# Fitting a minibinder to a flavin reductase family protein

How can one small protein complement a surface that is both greasy and charged? This site, on a flavin reductase family protein from the Terrabacteria group, sets the leucines of a short helix near loops bearing arginines and other polar groups. A binder has to cover the surface while making up for the hydrogen bonds to water that it displaces.

The target sequence: MEKRAIELNRLDLQPFSAFDPDGLLLVVGESVEKANVMTIGWGTFGIMWRKPVVMAMVRPTRYTWEFISEAADFTVNWLSSDKKDALQLCGTASGRDINKFAAAGLHPVQAGKVSSPILEESVLSLECRIIYKDLLRPEQFIDPLLELHYGQKDYHGLFYGEVVAATGTSAFLRKDEKDCTALHAD

The starting minibinder, 66 residues long: RVNKRGKEIIINTVPLPPEDPKSPTLNYAIGVFEKRGADDDYELTEIVPVTVADEAALQAIVDELR

Folding the sequences together gives this model.
Amino acid sequence: MEKRAIELNRLDLQPFSAFDPDGLLLVVGESVEKANVMTIGWGTFGIMWRKPVVMAMVRPTRYTWEFISEAADFTVNWLSSDKKDALQLCGTASGRDINKFAAAGLHPVQAGKVSSPILEESVLSLECRIIYKDLLRPEQFIDPLLELHYGQKDYHGLFYGEVVAATGTSAFLRKDEKDCTALHAD
Amino acid sequence: RVNKRGKEIIINTVPLPPEDPKSPTLNYAIGVFEKRGADDDYELTEIVPVTVADEAALQAIVDELR
Repeated sequence: MEKRAIELNRLDLQPFSAFDPDGLLLVVGESVEKANVMTIGWGTFGIMWRKPVVMAMVRPTRYTWEFISEAADFTVNWLSSDKKDALQLCGTASGRDINKFAAAGLHPVQAGKVSSPILEESVLSLECRIIYKDLLRPEQFIDPLLELHYGQKDYHGLFYGEVVAATGTSAFLRKDEKDCTALHAD
Repeated sequence: RVNKRGKEIIINTVPLPPEDPKSPTLNYAIGVFEKRGADDDYELTEIVPVTVADEAALQAIVDELR
């Protein structure tokens, strides 16, 4: 399926199936040669500060923290359903130990608007400029079961990225796109 | 550490609000975490809600889960 730039007002995301169960790939780095990849199973997206925003969650114990804690940007990448092995590997192995891109058969390529690369194998990539970050504060957990996820007190960092570019297949365009023998895409 | 499930685990418990505020029973959720991959990260894989008369009973359940 051919990929194209998608205008953000036409981007169609499924909010409750994007991250779970298979995960998305978070990529952070200064360049294609200096980047890390990690599967993320938790996050949100929507409108905040009148901007399209993706919020990515990273525990400070993960190797990715060394990249994202001082980064200017990140990318979020969707893979097709036949690449679950790549998602599994990137969610369980550490980039400290292996080159996850090579091991997972993933090819980082230069992004259009940010320094963090996108993935050639993605079916959708979002280029995100970090505009706010925070750390989960356990005293703010109203549901006490949330604390069960933090047995090592490794509360997630929250990284809010303004989406500045999207590249993907037509599966991510809003359904009101007309079938056209004649219609011009925007 | 390897448990009865053949995996390294950590057990965490959190107290829960009582279902009956008049009862002196203790309500907890027990979380079982299993090591994932080559990383030292642990993932929560099982949540066991319990109501017990005291902390010794809680500890007995925790020990059985190990």

Every structure here, and every verdict on whether binding rises, falls or holds, comes from computation rather than measurement. Each mutant is made from the best design so far, the incumbent, and compared with it.

## 1. N12Y, V14A and A29L

What happens when the binder's first strand takes N12Y and V14A, and its second takes A29L? Predicted binding is weaker. Two side chains grow and one shrinks, but neither the start nor the mutant can be placed reliably on the target, so contacts offer no explanation.

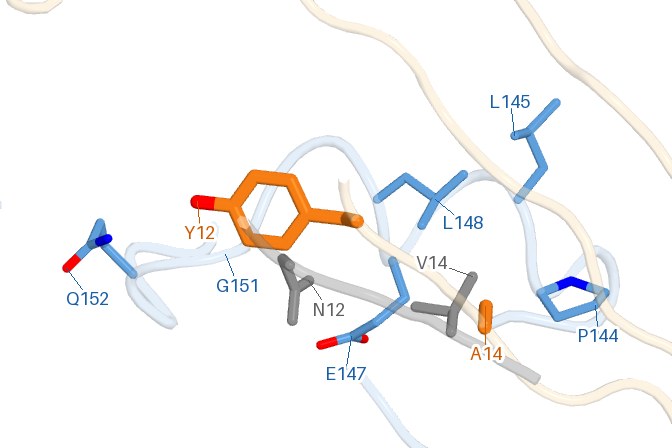
Replacements N12Y and V14A near target Pro144, Glu147 and Leu148, with old side chains gray, new ones orange and target residues blue. Only one of the repeated predictions is pictured each time, with dashes for its possible hydrogen bonds; a bond that most other predictions lack is treated as absent in the text.

## 2. V14L, A38R and L44N

How does the start respond to V14L in the first strand, A38R in a loop and L44N in the third strand? The calculation disfavors the set. With the docking still uncertain, the loss cannot be traced to the added bulk, the new charge or the polar amide. The start remains the incumbent.

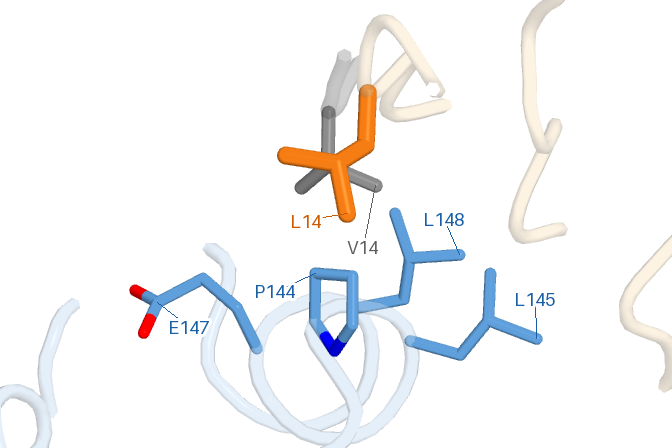
V14L with target Pro144, Leu145, Glu147 and Leu148.

## 3. P49F

What does P49F, in the third strand, do alone? It is expected to enhance affinity, and this mutant becomes the incumbent.

The binder now has a well-defined position, with its Phe49 resting against target Leu145. An aromatic ring suits a leucine because their meeting shields both from water. Proline also lacks the backbone NH used in strand pairing, so the gain may reflect a more regular sheet as well as the hydrophobic contact.

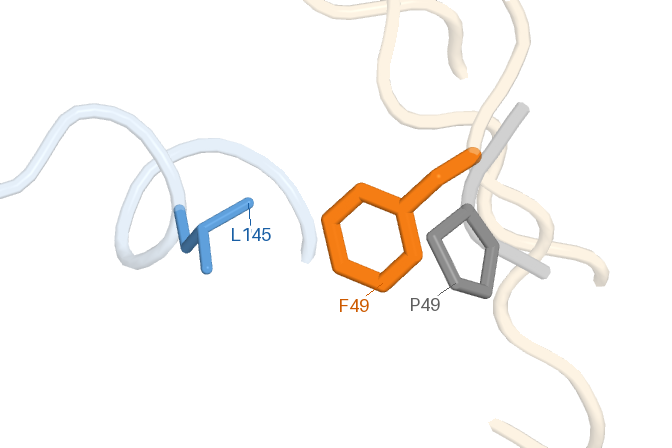
P49F beside target Leu145.

## 4. I10V, R36K and D41M

Where do I10V, R36K and D41M, one in each of three strands, leave the design? Predicted binding is about the same, and none is kept.

Binder Val10 retains isoleucine's contact with target Gln152 and adds Gly151. Binder Arg36 lies against target Thr92 and hydrogen-bonds to the Gly91 backbone, but sits near the like charge of target Arg62; lysine merely grazes Thr92. Binder Met41 gives up aspartate's salt bridge to Arg62 while still touching that residue and reaching Gly91 and Thr92. Elsewhere, binder Asn12 loses its hydrogen bond to the backbone of target Leu148. Reduced repulsion and extra packing may offset the lost polar bonds.

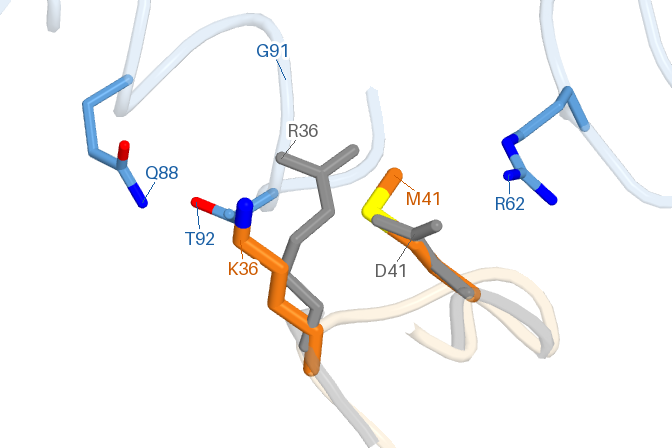
D41M and R36K near target Arg62, Gly91 and Thr92.

## 5. E19L

Does it matter if E19L turns a charged loop residue hydrophobic? The modelled interaction is essentially unchanged. Neither side chain makes lasting contact with the target, so the leucine presumably has nothing there to cover. The incumbent keeps Glu19.

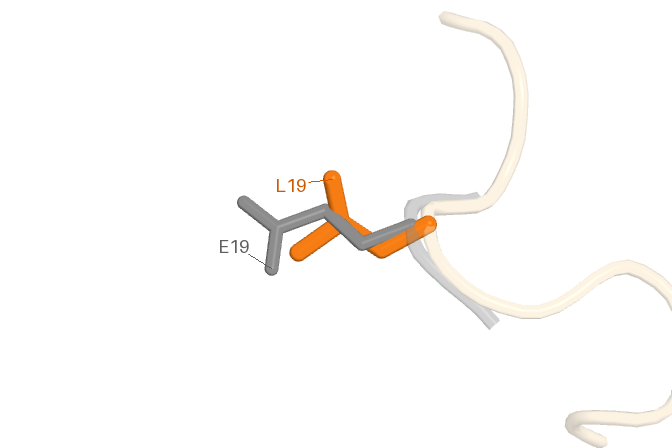
E19L, with no target residue close enough to draw.

## 6. A29M, D39Q and F49I

What comes of combining A29M, D39Q and F49I? The modelled interaction gets weaker, and the mutant is dropped.

In the incumbent, Ala29 and Phe49 meet target Leu148 and Leu145, respectively. The binder's loop residue Asp39 lies against target Arg62, forms a salt bridge with Arg96, and hydrogen-bonds to target Thr61, Ser94 and the Tyr63 backbone. Glutamine is longer and uncharged, so it plausibly fits this network poorly. The mutant's placement is uncertain, however, and either of the other replacements could contribute.

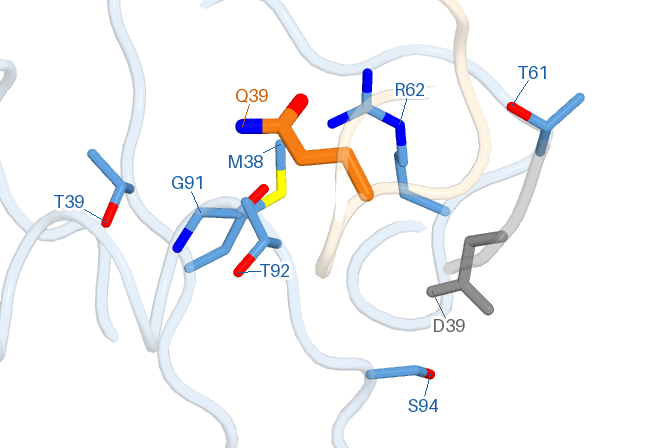
D39Q, with the mutant laid onto the incumbent's pose, near target Thr61, Arg62 and Ser94.

## 7. V14I, L16V and D41N

How do three conservative replacements, V14I, L16V and D41N, fare together? They are expected to reduce affinity, so the incumbent stays.

Binder Val14 nestles among target Pro144, Glu147 and Leu148, while binder Leu16 reaches Pro144 from a loop. Adding a carbon to one and removing a carbon from the other may disturb that fit. Asparagine also lacks the charge that pairs binder Asp41 with target Arg62. No dependable arrangement emerges to separate these possibilities.

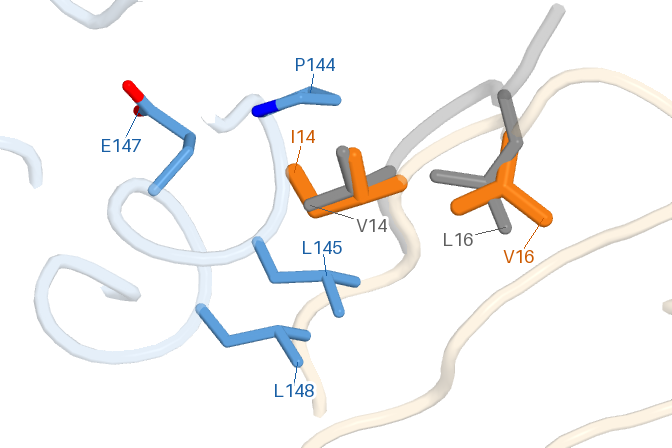
V14I and L16V by target Pro144, Leu145, Glu147 and Leu148.

## 8. E43Q

What is the effect of neutralizing a third-strand acid with E43Q? The calculation shows no real preference, and the incumbent retains Glu43. Neither acid nor amide steadily engages the target. Binder Asn12 again loses its hydrogen bond to the target Leu148 backbone, which suggests that this bond contributes little.

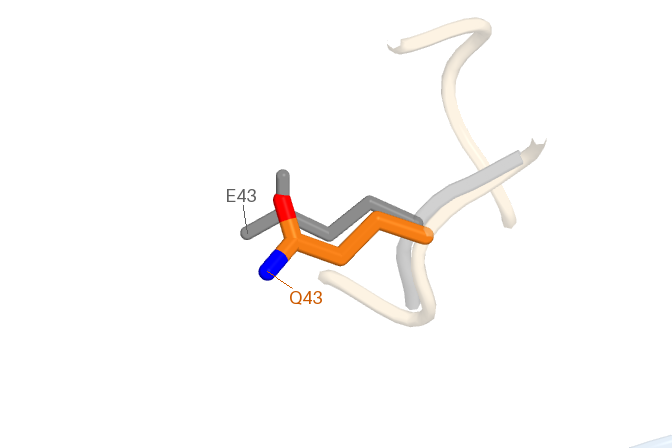
E43Q, with no target residue within drawing range.

## 9. P15I, D41E and L44K

Which way do the strand replacements P15I, D41E and L44K move the design? Predicted binding weakens, and they are set aside.

Binder Pro15 and Leu44 only brush target Pro144 and His149, respectively. Glutamate preserves the charge of binder Asp41 but extends it farther, perhaps spoiling the fit against target Arg62, while lysine puts a charge where hydrocarbon was. These are tentative readings, since the mutant does not dock convincingly.

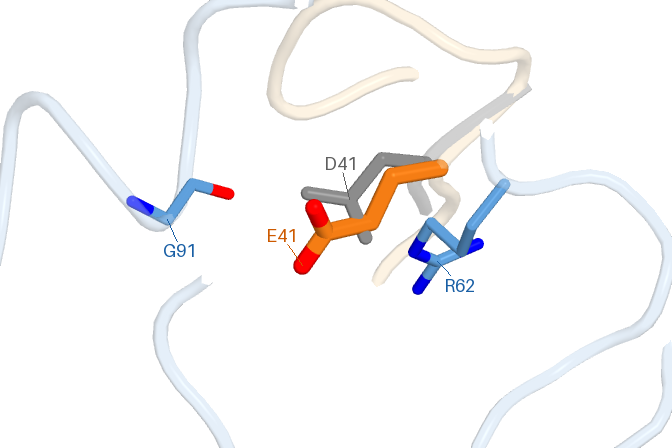
D41E with target Arg62 and Gly91.

## 10. G37P, D40E and D41V

What if G37P, D40E and D41V reshape the region joining the second and third strands? The modelled interaction gets far weaker, leaving the incumbent in place.

Before the change, binder Gly37 lightly touches target Thr92, and binder Asp40 skims target Thr61 and Gln152. Afterward, the binder has no clear position. Valine cannot form the salt bridge to target Arg62, and proline restricts a backbone that glycine leaves flexible, so together they may displace the loop carrying binder Asp39.

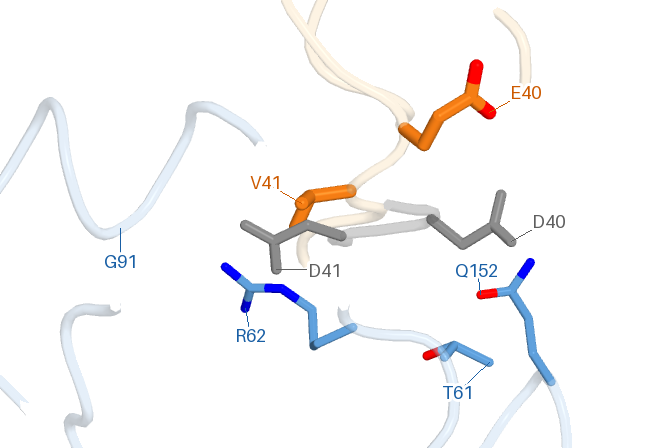
D41V and D40E near target Thr61, Arg62, Gly91 and Gln152.

## 11. I10L, A29I and D41S

How does the calculation treat I10L, A29I and D41S? It strongly disfavors them, and none carries forward.

The incumbent's Ile10 contacts target Gln152, and its small Ala29 already reaches target Leu148. A branched isoleucine at position 29 might crowd that leucine, while serine offers target Arg62 neither aspartate's charge nor methionine's packing surface. Without a trustworthy model of this complex, the cause stays open.

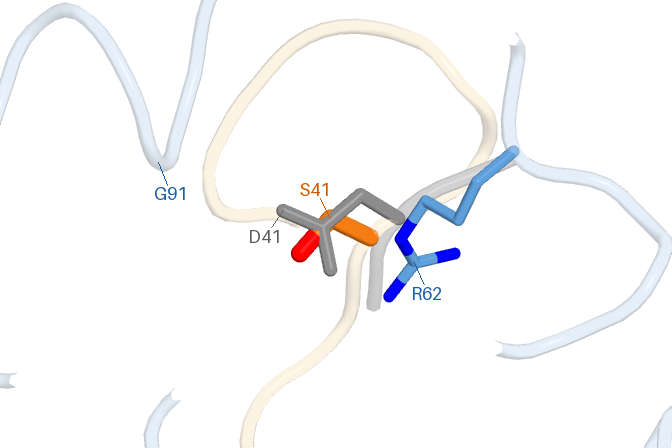
D41S alongside target Arg62 and Gly91.

## 12. P24G

What follows from exchanging a rigid loop residue for a flexible one in P24G? Expected affinity holds about level. Neither proline nor glycine has a persistent target partner here, and any added flexibility appears not to affect the interface. The binder keeps Pro24.

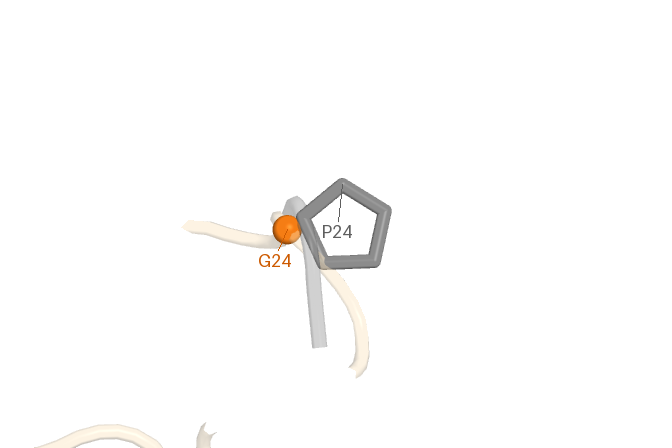
P24G, with no target residue near enough to show.

## 13. E8P, R36K and F49E

What do E8P, R36K and F49E add up to? Predicted binding is weaker, so the incumbent stands.

The mutant's contacts cannot be assigned with confidence. Binder Glu8 has no steady partner to lose, and R36K is tolerated in mutant 4, though in different company. That leaves F49E as the likeliest cause: a carboxylate is costly to remove from water and would be a poor neighbor for target Leu145.

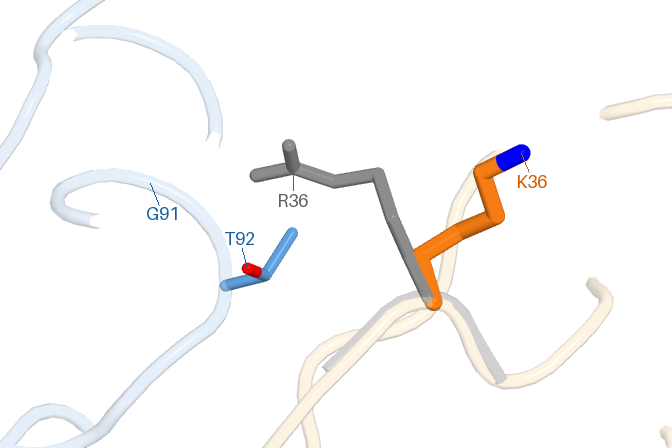
R36K next to target Gly91 and Thr92.

## 14. I10A, G31W and F33L

What results when I10A, G31W and F33L redistribute bulk across the first two strands? They are expected to reduce affinity sharply and are discarded.

Binder Gly31 just reaches target Leu148, so tryptophan may find too little room there. The other replacements shrink binder Ile10, which meets target Gln152, and binder Phe33, which covers target Leu148 and His149. Crowding and lost packing are both plausible, but the mutant settles into no reliable position.

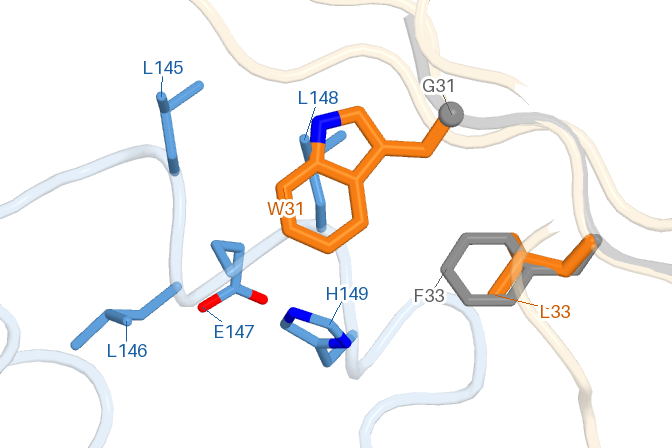
G31W and F33L, with the mutant overlaid on the incumbent's pose, near target Leu145, Leu148 and His149.

## 15. E8P, F33N and R36T

What happens when the loop replacement E8P joins F33N and R36T in the second strand? Predicted binding is far stronger, and all three pass into the new incumbent.

Binder Asn33 trades phenylalanine's packing against target Leu148 and His149 for a hydrogen bond to the Leu148 backbone. Binder Leu44 now covers both residues, and binder Asn12 leans on Leu148 instead of bonding to its backbone.

Binder Thr36 only grazes target Thr92 and gives up arginine's bond to Gly91, but it removes a positive charge from beside target Arg62. Binder Ala38 loses its packing against target Ser94, and binder Pro8, like the glutamate before it, makes no steady contact. Relieved repulsion and a better fit around Leu148 may explain the gain, though no single replacement can take the credit.

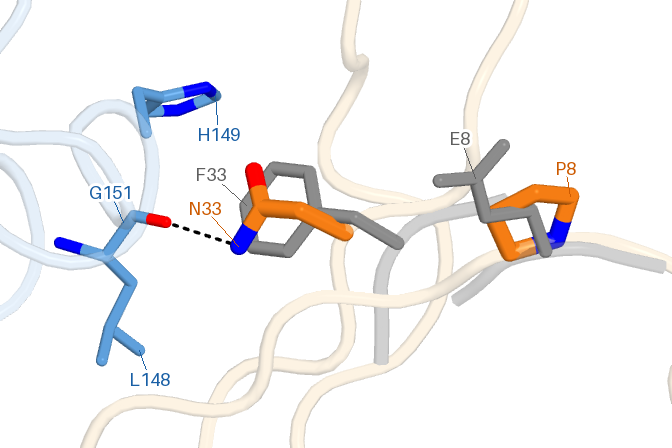
F33N and E8P, shown with target Leu148, His149 and Gly151.

## What this target wants from a binder

The best design overall is mutant 15, which carries E8P, F33N, R36T and P49F. Its interface is confidently modelled, and its predicted binding is far stronger than the start's.

Its sequence: RVNKRGKPIIINTVPLPPEDPKSPTLNYAIGVNEKTGADDDYELTEIVFVTVADEAALQAIVDELR

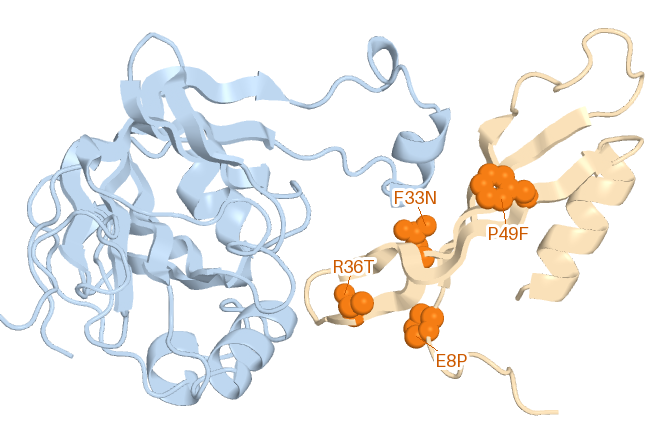
The whole final complex, with the target pale blue, the binder pale orange and side chains that differ from the start as orange spheres.

Along the target's helix, the predictions favor hydrophobic cover: binder Phe49 on Leu145, Leu16 on Pro144, and Val14, Leu44 and Ile47 around Leu148. Only Phe49 has its benefit isolated by a single replacement. Binder Asn12 and Asn33 add hydrogen bonds to the backbones of target Glu147 and Leu148, while binder Ile10, Tyr42 and the Asp40 backbone engage target Gln152.

At the arginine-bearing loops, the predictions favor short acids, with binder Asp39 pairing with target Arg96 and binder Asp41 with target Arg62. Methionine at position 41 is also tolerated in one combination. Nearby, the favored design has a small neutral residue at 36 and a backbone hydrogen bond from its Ala38 to target Thr92.

The cautions are less certain, since they come from combined replacements. The predictions lean against bulk at binder positions 29 and 31, a positive charge at 36, loss of the acid at 39, and a smaller or charged side chain at 49.